Side-chain swaps in a minibinder against BLOC-1 subunit 1

Target, biogenesis of lysosome-related organelles complex 1 (BLOC-1) subunit 1 from Aureobasidium: MSTTTVSKTVARVNNPTLTSLSERIAATQTLLDLHEQIRVNHKNAFKKQAKTINTGLEKGRSVTQNTMAQMDQSIEIQKFIVDETEQIAKYGRELVELFEERQELIRAMMGEEGEVTF

Starting minibinder, 67 residues: MSILLKYFFAQYFDNNGDDIDAGNYPKTPEEIRQALKSVFDSEIIKSKIDKYSDEEILEGFKEALKQ

Predicted structure:
Amino acid sequence: MSTTTVSKTVARVNNPTLTSLSERIAATQTLLDLHEQIRVNHKNAFKKQAKTINTGLEKGRSVTQNTMAQMDQSIEIQKFIVDETEQIAKYGRELVELFEERQELIRAMMGEEGEVTF
Amino acid sequence: MSILLKYFFAQYFDNNGDDIDAGNYPKTPEEIRQALKSVFDSEIIKSKIDKYSDEEILEGFKEALKQ
């Protein structure tokens, strides 16, 4: 029991392919988290600006140049939200692929250990 | 397409993004108009939406979907 556990641990630590894959997972996760935070920031800005614009429209105020500029900004923020959503989906797919590759490598390493004959 | 209508569609896409990504969105001008009105509680804003023609609604929605 103990010998098998130590062998697996040493193999994982010393396998440069497994180490490289784990580093890619961490980097990809960091990028995903970054884009998720950027999207949250944009959504918050979008909601704040919509409150201002909608309040003016509800009160029957004229659409001034300042109002049109606010609408342009709101439209652009919505485009940024879509762009961030696409990035989140991209990195999410990459993470799934990387996790699957790591699991297959770990499974193969365990299979090689199990094939050791006496 | 007027900037006000573009703004209304931006609000719709924010509220309905998951359905739009899944392909579940209105197709006819009247369906689009009603979906757009459902985003807002104000009857004043809804009446502004009602003033757009079927052509303006359809063209505006198609352009907004291109993103």

The site lay along target helices, where hydrophobic F46, I53, L57, M68, M71 and I75 sat among polar residues such as K43, N54, E58 and Q78. The starting binder met this surface mainly with helix 1, from I3 to D14, while its loop residue S42 and helix 3 residues I44 and I45 gathered around target E58. All structures and outcomes here were computed rather than measured, with each swap judged from a predicted interface. Each mutant was made from the best design up to that point, the current lead, and compared with it.

1. On this prediction, A to V at position 10 made binding about the same. In binder helix 1, A10 rested against target F46, I75 and Q78, and valine kept those neighbours, while binder F8 lost its contact with target L57. The spot appeared to have room for a slightly larger side chain without rewarding it. The starting design remained the current lead.

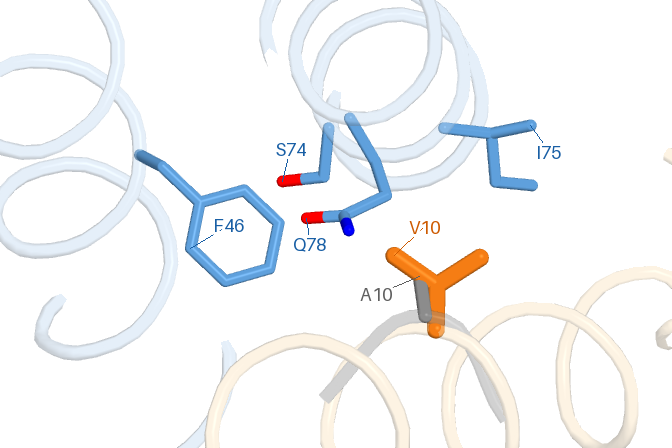
A to V at binder position 10, with the old side chain in gray, the new one in orange and target F46, S74, I75 and Q78 in blue. Throughout, dashed lines are the polar contacts of just the one model drawn; the text follows the consensus of the predictions, so the two can differ.

2. With S to H at position 42 and I to W at position 44, the complex was predicted to form far less readily. Binder S42 in the loop and I44 in helix 3 had both leaned on target E58, but the mutant could not be placed reliably on the target. Two bulky rings may have crowded the glutamate, although neither swap could be blamed individually. Both were dropped.

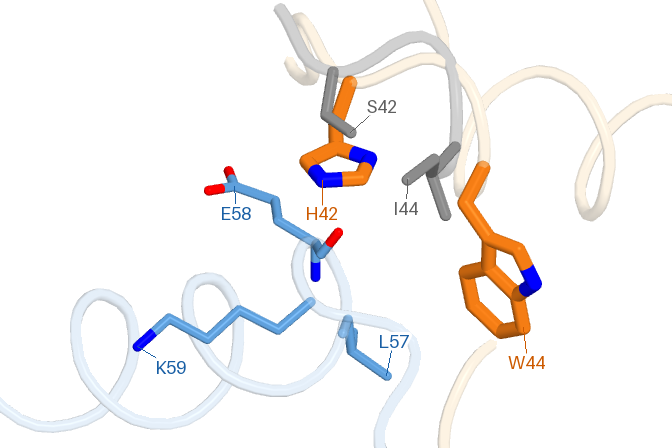
S to H at position 42 and I to W at position 44, laid onto the earlier design's pose, with target L57, E58 and K59.

3. Per the model, Q to M at position 11 probably boosted affinity for the target. Binder Q11 in helix 1 had touched target F46, and methionine kept that contact and also reached target A50, although binder F8 slipped away from target L57. A flexible, nonpolar side chain plausibly suited the phenyl ring and methyl group of this patch better than an amide did. The mutant became the current lead.

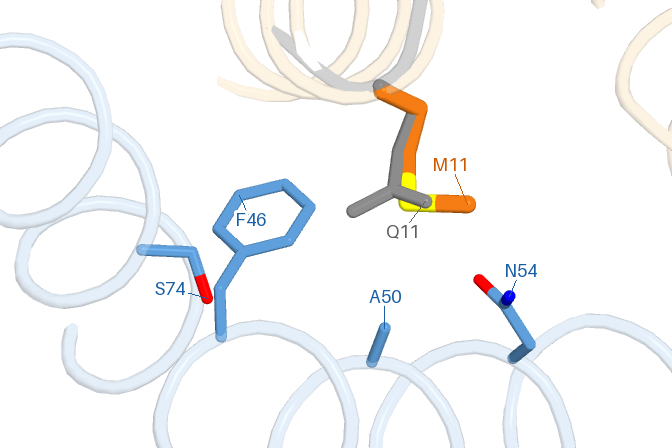
Q to M at position 11, with target F46, A50, N54 and S74.

4. A mutant with F to Y at position 40 and K to Q at position 48 was built from the current lead, and was modelled as neither clearly stronger nor weaker in binding. In the binder loop, tyrosine kept the ring's contact with target N54 and added a hydrogen bond to it. In helix 3, K48 had grazed target L57 and R61, whereas glutamine found no lasting partner. Binder I3 also lost target D72, and binder S42 and I44 lost target E58, so gains and losses may have cancelled. Neither swap was kept.

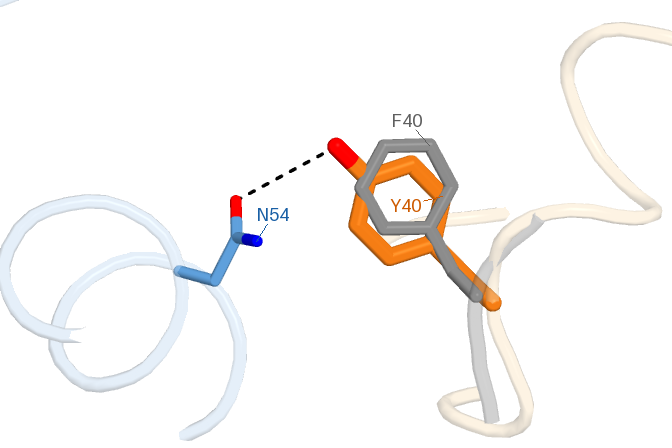
F to Y at position 40, with target N54.

5. For Q to A at position 67, the prediction was that binding held. Q67, the binder's terminal residue, had only brushed target K79 and V82, and alanine made no persistent contact. This end of the chain seemed to contribute little, and the current lead was unchanged.

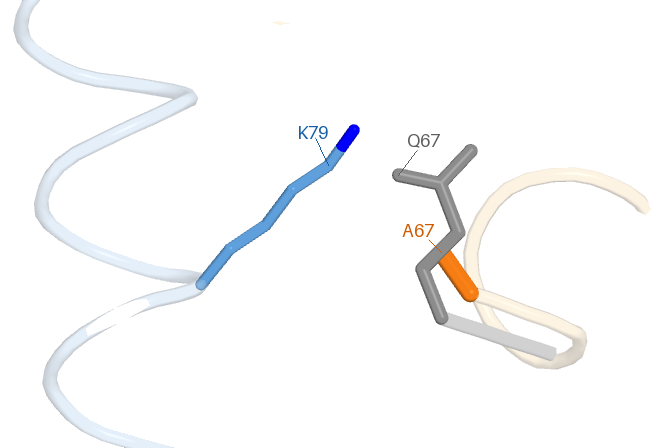
Q to A at position 67, with target K79.

6. In this binder, F to D at position 8 with A to Y at position 10 sharply reduced predicted binding. In helix 1, F8 had skimmed target L57 and A10 had nestled against target F46, I75 and Q78. The mutant had no dependable bound arrangement. Tyrosine may have overfilled a space that had accepted valine, or aspartate may have put a charge in nonpolar surroundings. The pair was discarded with the cause unresolved.

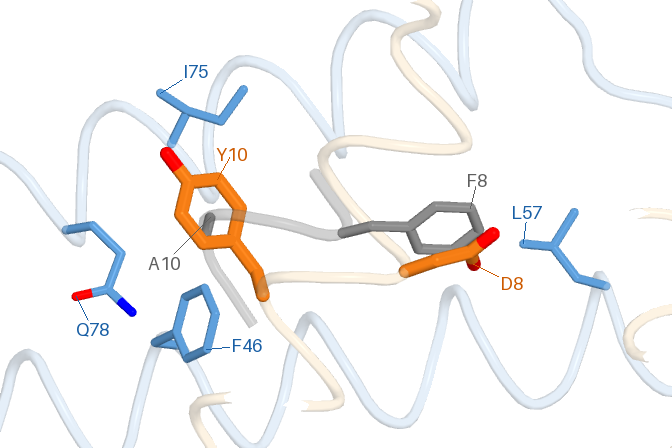
F to D at position 8 and A to Y at position 10, with target F46, L57, I75 and Q78.

7. On this prediction, A to W at position 10 with D to L at position 14 made binding much weaker. Binder D14, a helical turn beyond A10, had formed a salt bridge with target K43, and both binder residues had touched target F46. No trustworthy complex emerged for the mutant. Leucine could not pair with a lysine's charge, and tryptophan was probably too large for alanine's place, so either swap could have been responsible. Neither was carried forward.

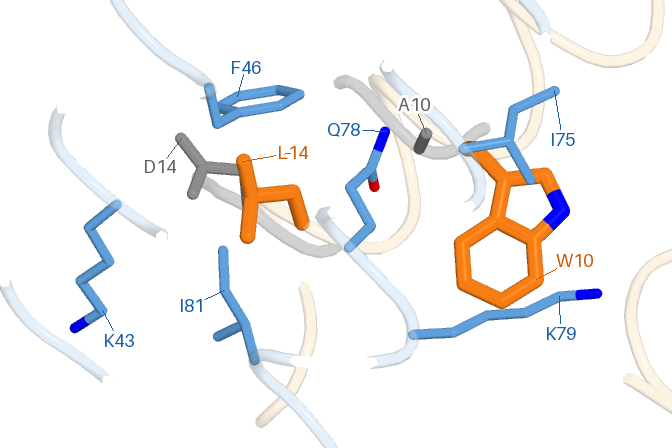
A to W at position 10 and D to L at position 14, with target K43, F46, I75, Q78, K79 and I81.

8. With A to K at position 64, the complex was expected to form more readily. A64 in binder helix 4 had made no sustained contact, whereas lysine formed a hydrogen bond to target Q78. Binder D14 also settled against target K43, while binder F13 lost its contact with Q78. The long side chain and its amino group apparently let helix 4 reach a polar partner beyond alanine's range. This mutant, carrying M11 and K64, became the current lead.

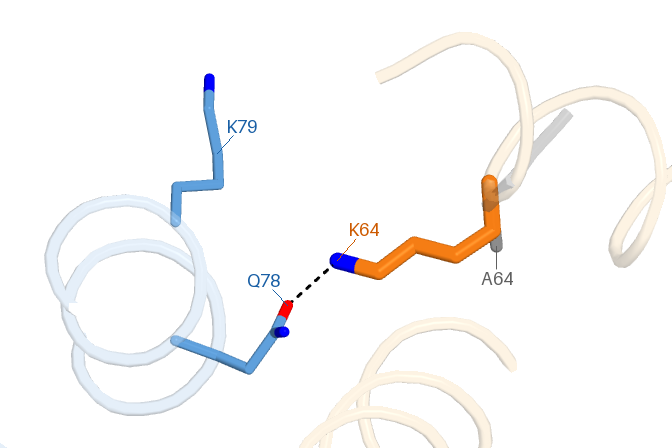
A to K at position 64, with target Q78 and K79.

9. Per the model, Y to V at position 7 probably lowered affinity a great deal. Y7 in binder helix 1 had lain among target I53, L57, M71 and S74 and had hydrogen-bonded to target N54. With valine, the binder's placement became uncertain. A short, branched side chain presumably could neither fill the ring's space nor replace the hydrogen bond. The swap was rejected.

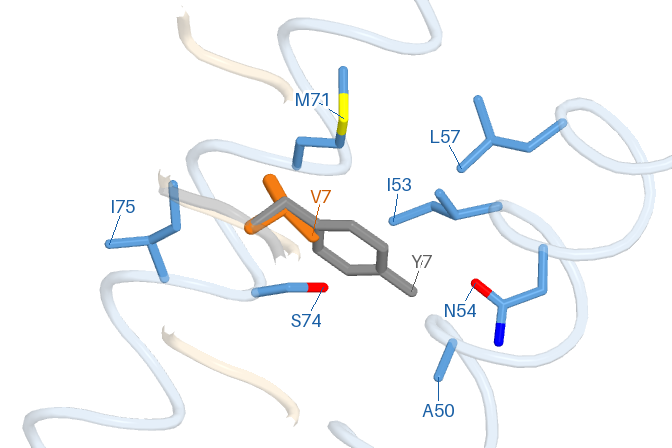
Y to V at position 7, laid onto the earlier design's pose, with target A50, I53, N54, L57, M71, S74 and I75.

10. A mutant with G to A at position 17 and D to V at position 21 was built from the current lead, and was modelled as the stronger binder. Neither of the old helix 1 residues had engaged the target consistently. Now A17 met target T85, and V21 met target T85 and E86. Binder F13 also came against target Q78 and V82, and binder D14 traded a packing contact with target K43 for a backbone hydrogen bond. Alanine may have steadied the helix, and valine may have helped by replacing a negative charge near E86 with nonpolar surface, but their shares were not separated. Both entered the current lead.

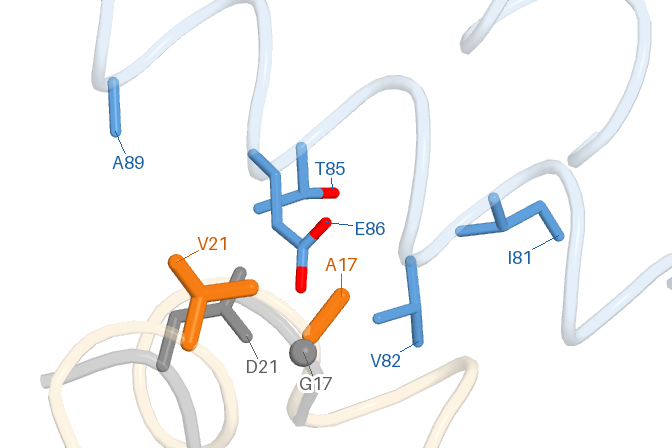
G to A at position 17 and D to V at position 21, with the old binder laid onto the new pose beside target I81, V82, T85, E86 and A89.

11. For F to H at position 40, the computed consequence was that binding worsened greatly. In the binder loop, F40 had rested on target N54, which histidine scarcely reached, and binder F13 lost target V82. A smaller, more polar ring may have supported the loop less well than phenylalanine or tyrosine, although these modest contact changes did not fully explain the drop. F40 was retained.

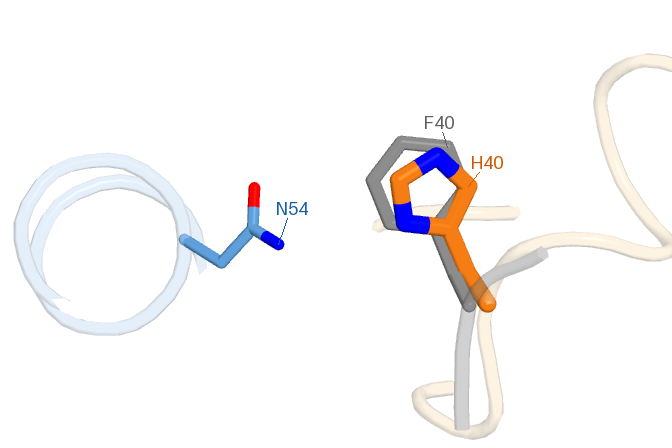
F to H at position 40, with target N54.

12. In this binder, Y to I at position 7 reduced predicted binding severely. Tyrosine had linked target I53, N54 and L57 on one side with target M71 and S74 on the other, and the isoleucine mutant found no convincing position. Being a little larger than valine did not help, which suggested that hydrophobicity was insufficient without tyrosine's reach or hydroxyl. The current lead stood.

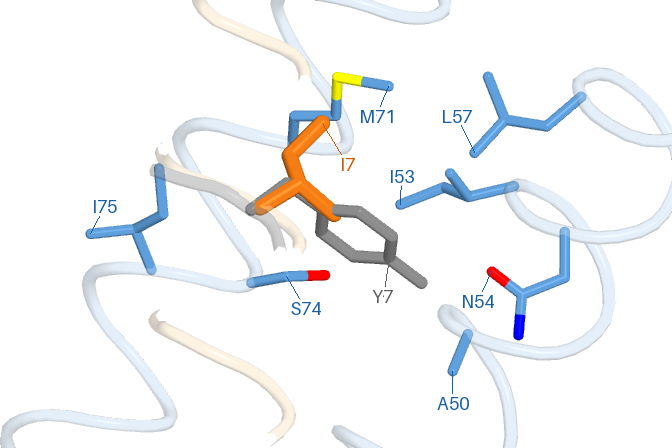
Y to I at position 7, laid onto the earlier design's pose, with target A50, I53, N54, L57, M71, S74 and I75.

13. On this prediction, Y to P at position 7 made binding far weaker. Proline removed the ring that had lain against target I53, L57 and M71, along with the hydroxyl available to target N54, and the complex could not be modelled with confidence. Lacking a backbone amide hydrogen, proline may also have distorted binder helix 1. The swap was dropped.

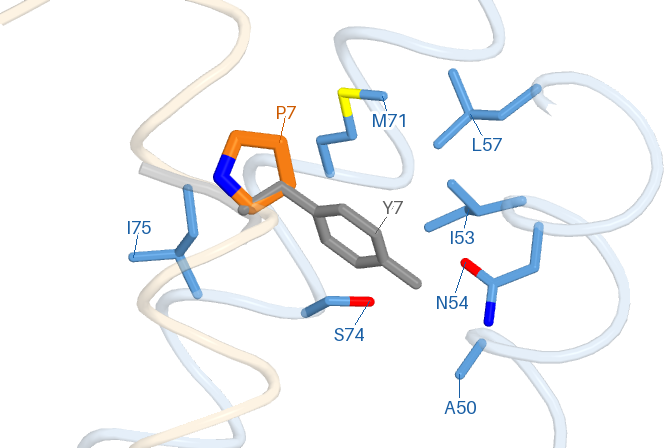
Y to P at position 7, laid onto the earlier design's pose, with target A50, I53, N54, L57, M71, S74 and I75.

14. With A to R at position 10 and V to K at position 21, the complex was predicted to form much less readily. Binder A10 had fitted against target F46, I75 and Q78, and binder V21 against target T85 and E86, but the mutant's docking was unreliable. Any attraction between lysine and E86 evidently fell short. As with tyrosine and tryptophan, crowding at position 10 was a plausible cause, again confounded by a second swap. Neither was kept.

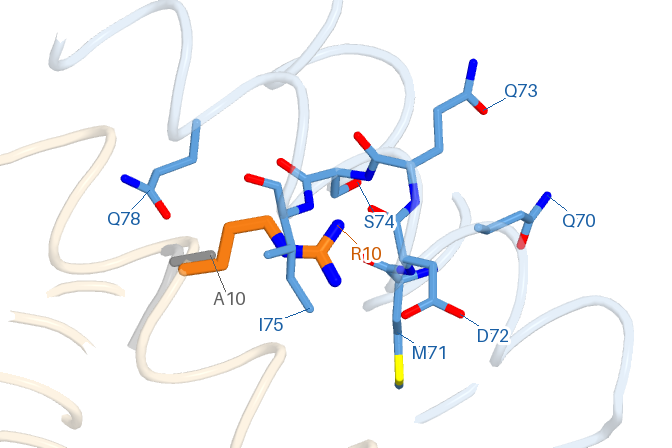
A to R at position 10, laid onto the earlier design's pose, with target Q70, M71, D72, Q73, S74, I75 and Q78.

15. Per the model, S to N at position 42 probably did not alter affinity. In the binder loop, serine had both touched and hydrogen-bonded to target E58, and asparagine stayed in contact without the bond. Binder F40 and I45 also lost target N54, and binder I44 lost E58. These interactions seemed dispensable with a small polar residue in place. The current lead kept S42.

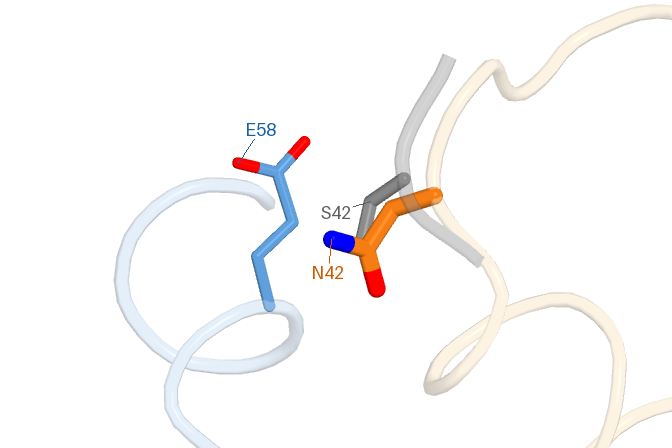
S to N at position 42, with target E58.

16. A mutant with S to L at position 42 was built from the current lead, and was computed to be by far the weaker binder. Leucine touched target E58 without serine's hydrogen bond, and binder F40 and I45 lost target N54. Asparagine had incurred those losses harmlessly, so the contacts did not explain the difference. A nonpolar side chain may have been poorly suited to a loop beside a carboxylate. The swap was discarded.

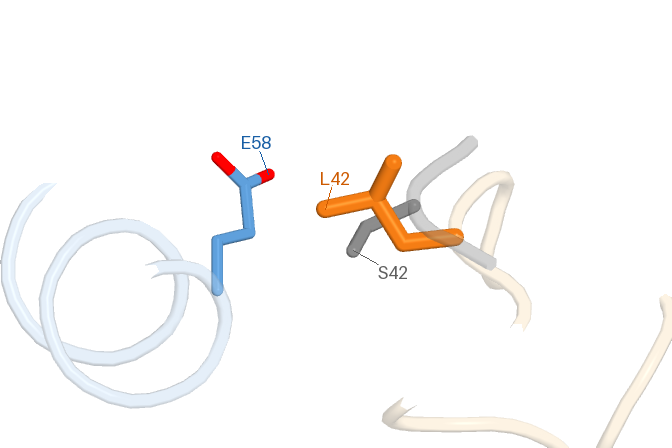
S to L at position 42, with target E58.

17. For Y to D at position 7, the prediction was that binding worsened drastically. Tyrosine had covered target I53, L57 and M71 while bonding to target N54, and the aspartate mutant gave no credible bound structure. A short, charged side chain was probably costly to bury there and, like the other replacements, could not span the site. Y7 stayed.

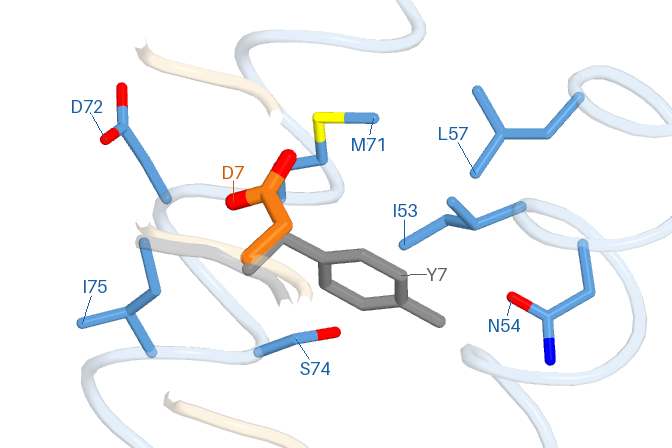
Y to D at position 7, laid onto the earlier design's pose, with target I53, N54, L57, M71, D72, S74 and I75.

18. In this binder, F to Y at position 13 greatly reduced modelled binding. F13 in helix 1 had sat against target Q78 and V82, and tyrosine kept only Q78. Farther along the helix, binder A17 lost target T85 and binder V21 lost target E86. The added hydroxyl may have been hard to accommodate, easing this end of the helix off the target. The swap was not adopted.

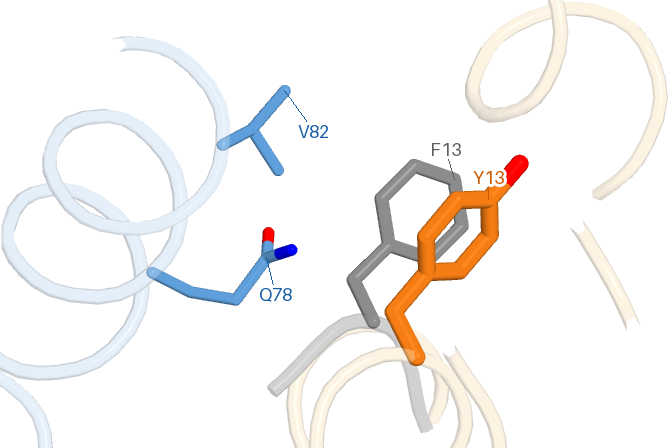
F to Y at position 13, with target Q78 and V82.

19. On this prediction, V to N at position 21 made binding weaker. Valine had lain against target T85 and E86, whereas asparagine held no stable contact. Binder A10 also lost target F46, and binder F13 lost target Q78 and V82. This single swap suggested that a compact nonpolar residue here helped to seat much of helix 1. V21 was retained.

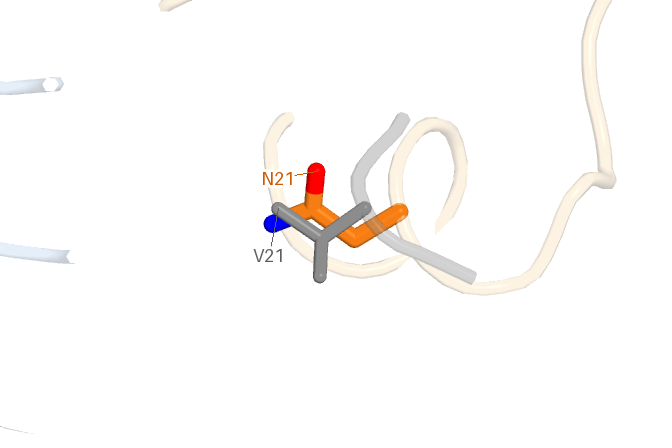
V to N at position 21, with the old binder laid onto the new pose and no target residue near enough to be drawn.

The best design overall was mutant 10, which was predicted to bind far better than the start. It carried Q to M at position 11, G to A at position 17, D to V at position 21 and A to K at position 64, and its interface was modelled with confidence.

Final sequence: MSILLKYFFAMYFDNNADDIVAGNYPKTPEEIRQALKSVFDSEIIKSKIDKYSDEEILEGFKEKLKQ

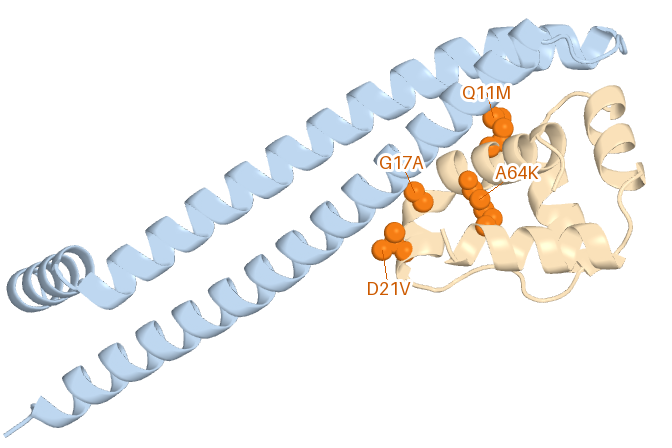
The whole final complex, with the target in pale blue, the binder in pale orange and the side chains that differ from the start as orange spheres.

Against this target, the predictions favored a binder that laid a long, mostly nonpolar face of helix 1 along the site. They favored tyrosine at binder position 7, set among target I53, L57 and M71 and hydrogen-bonded to target N54. Around target F46, they favored alanine or valine at position 10 and methionine at 11. Toward target V82, T85 and E86, they favored phenylalanine at 13 and the combination of alanine at 17 with valine at 21. Binder I3, L4 and K6 extended the packing, and binder D14 and D18 formed salt bridges with target K43 and R39 respectively, although none of these was tested alone. Beyond helix 1, the preferred residues were lysine at 64 to reach target Q78, phenylalanine or apparently tyrosine at 40 beside target N54, and a small polar residue at 42 beside target E58.

The predictions disfavored shorter side chains or proline at binder position 7, tyrosine at 13, asparagine at 21, histidine at 40 and leucine at 42. Large side chains at position 10 also looked best avoided, although that inference rested on mutants that each carried a second swap.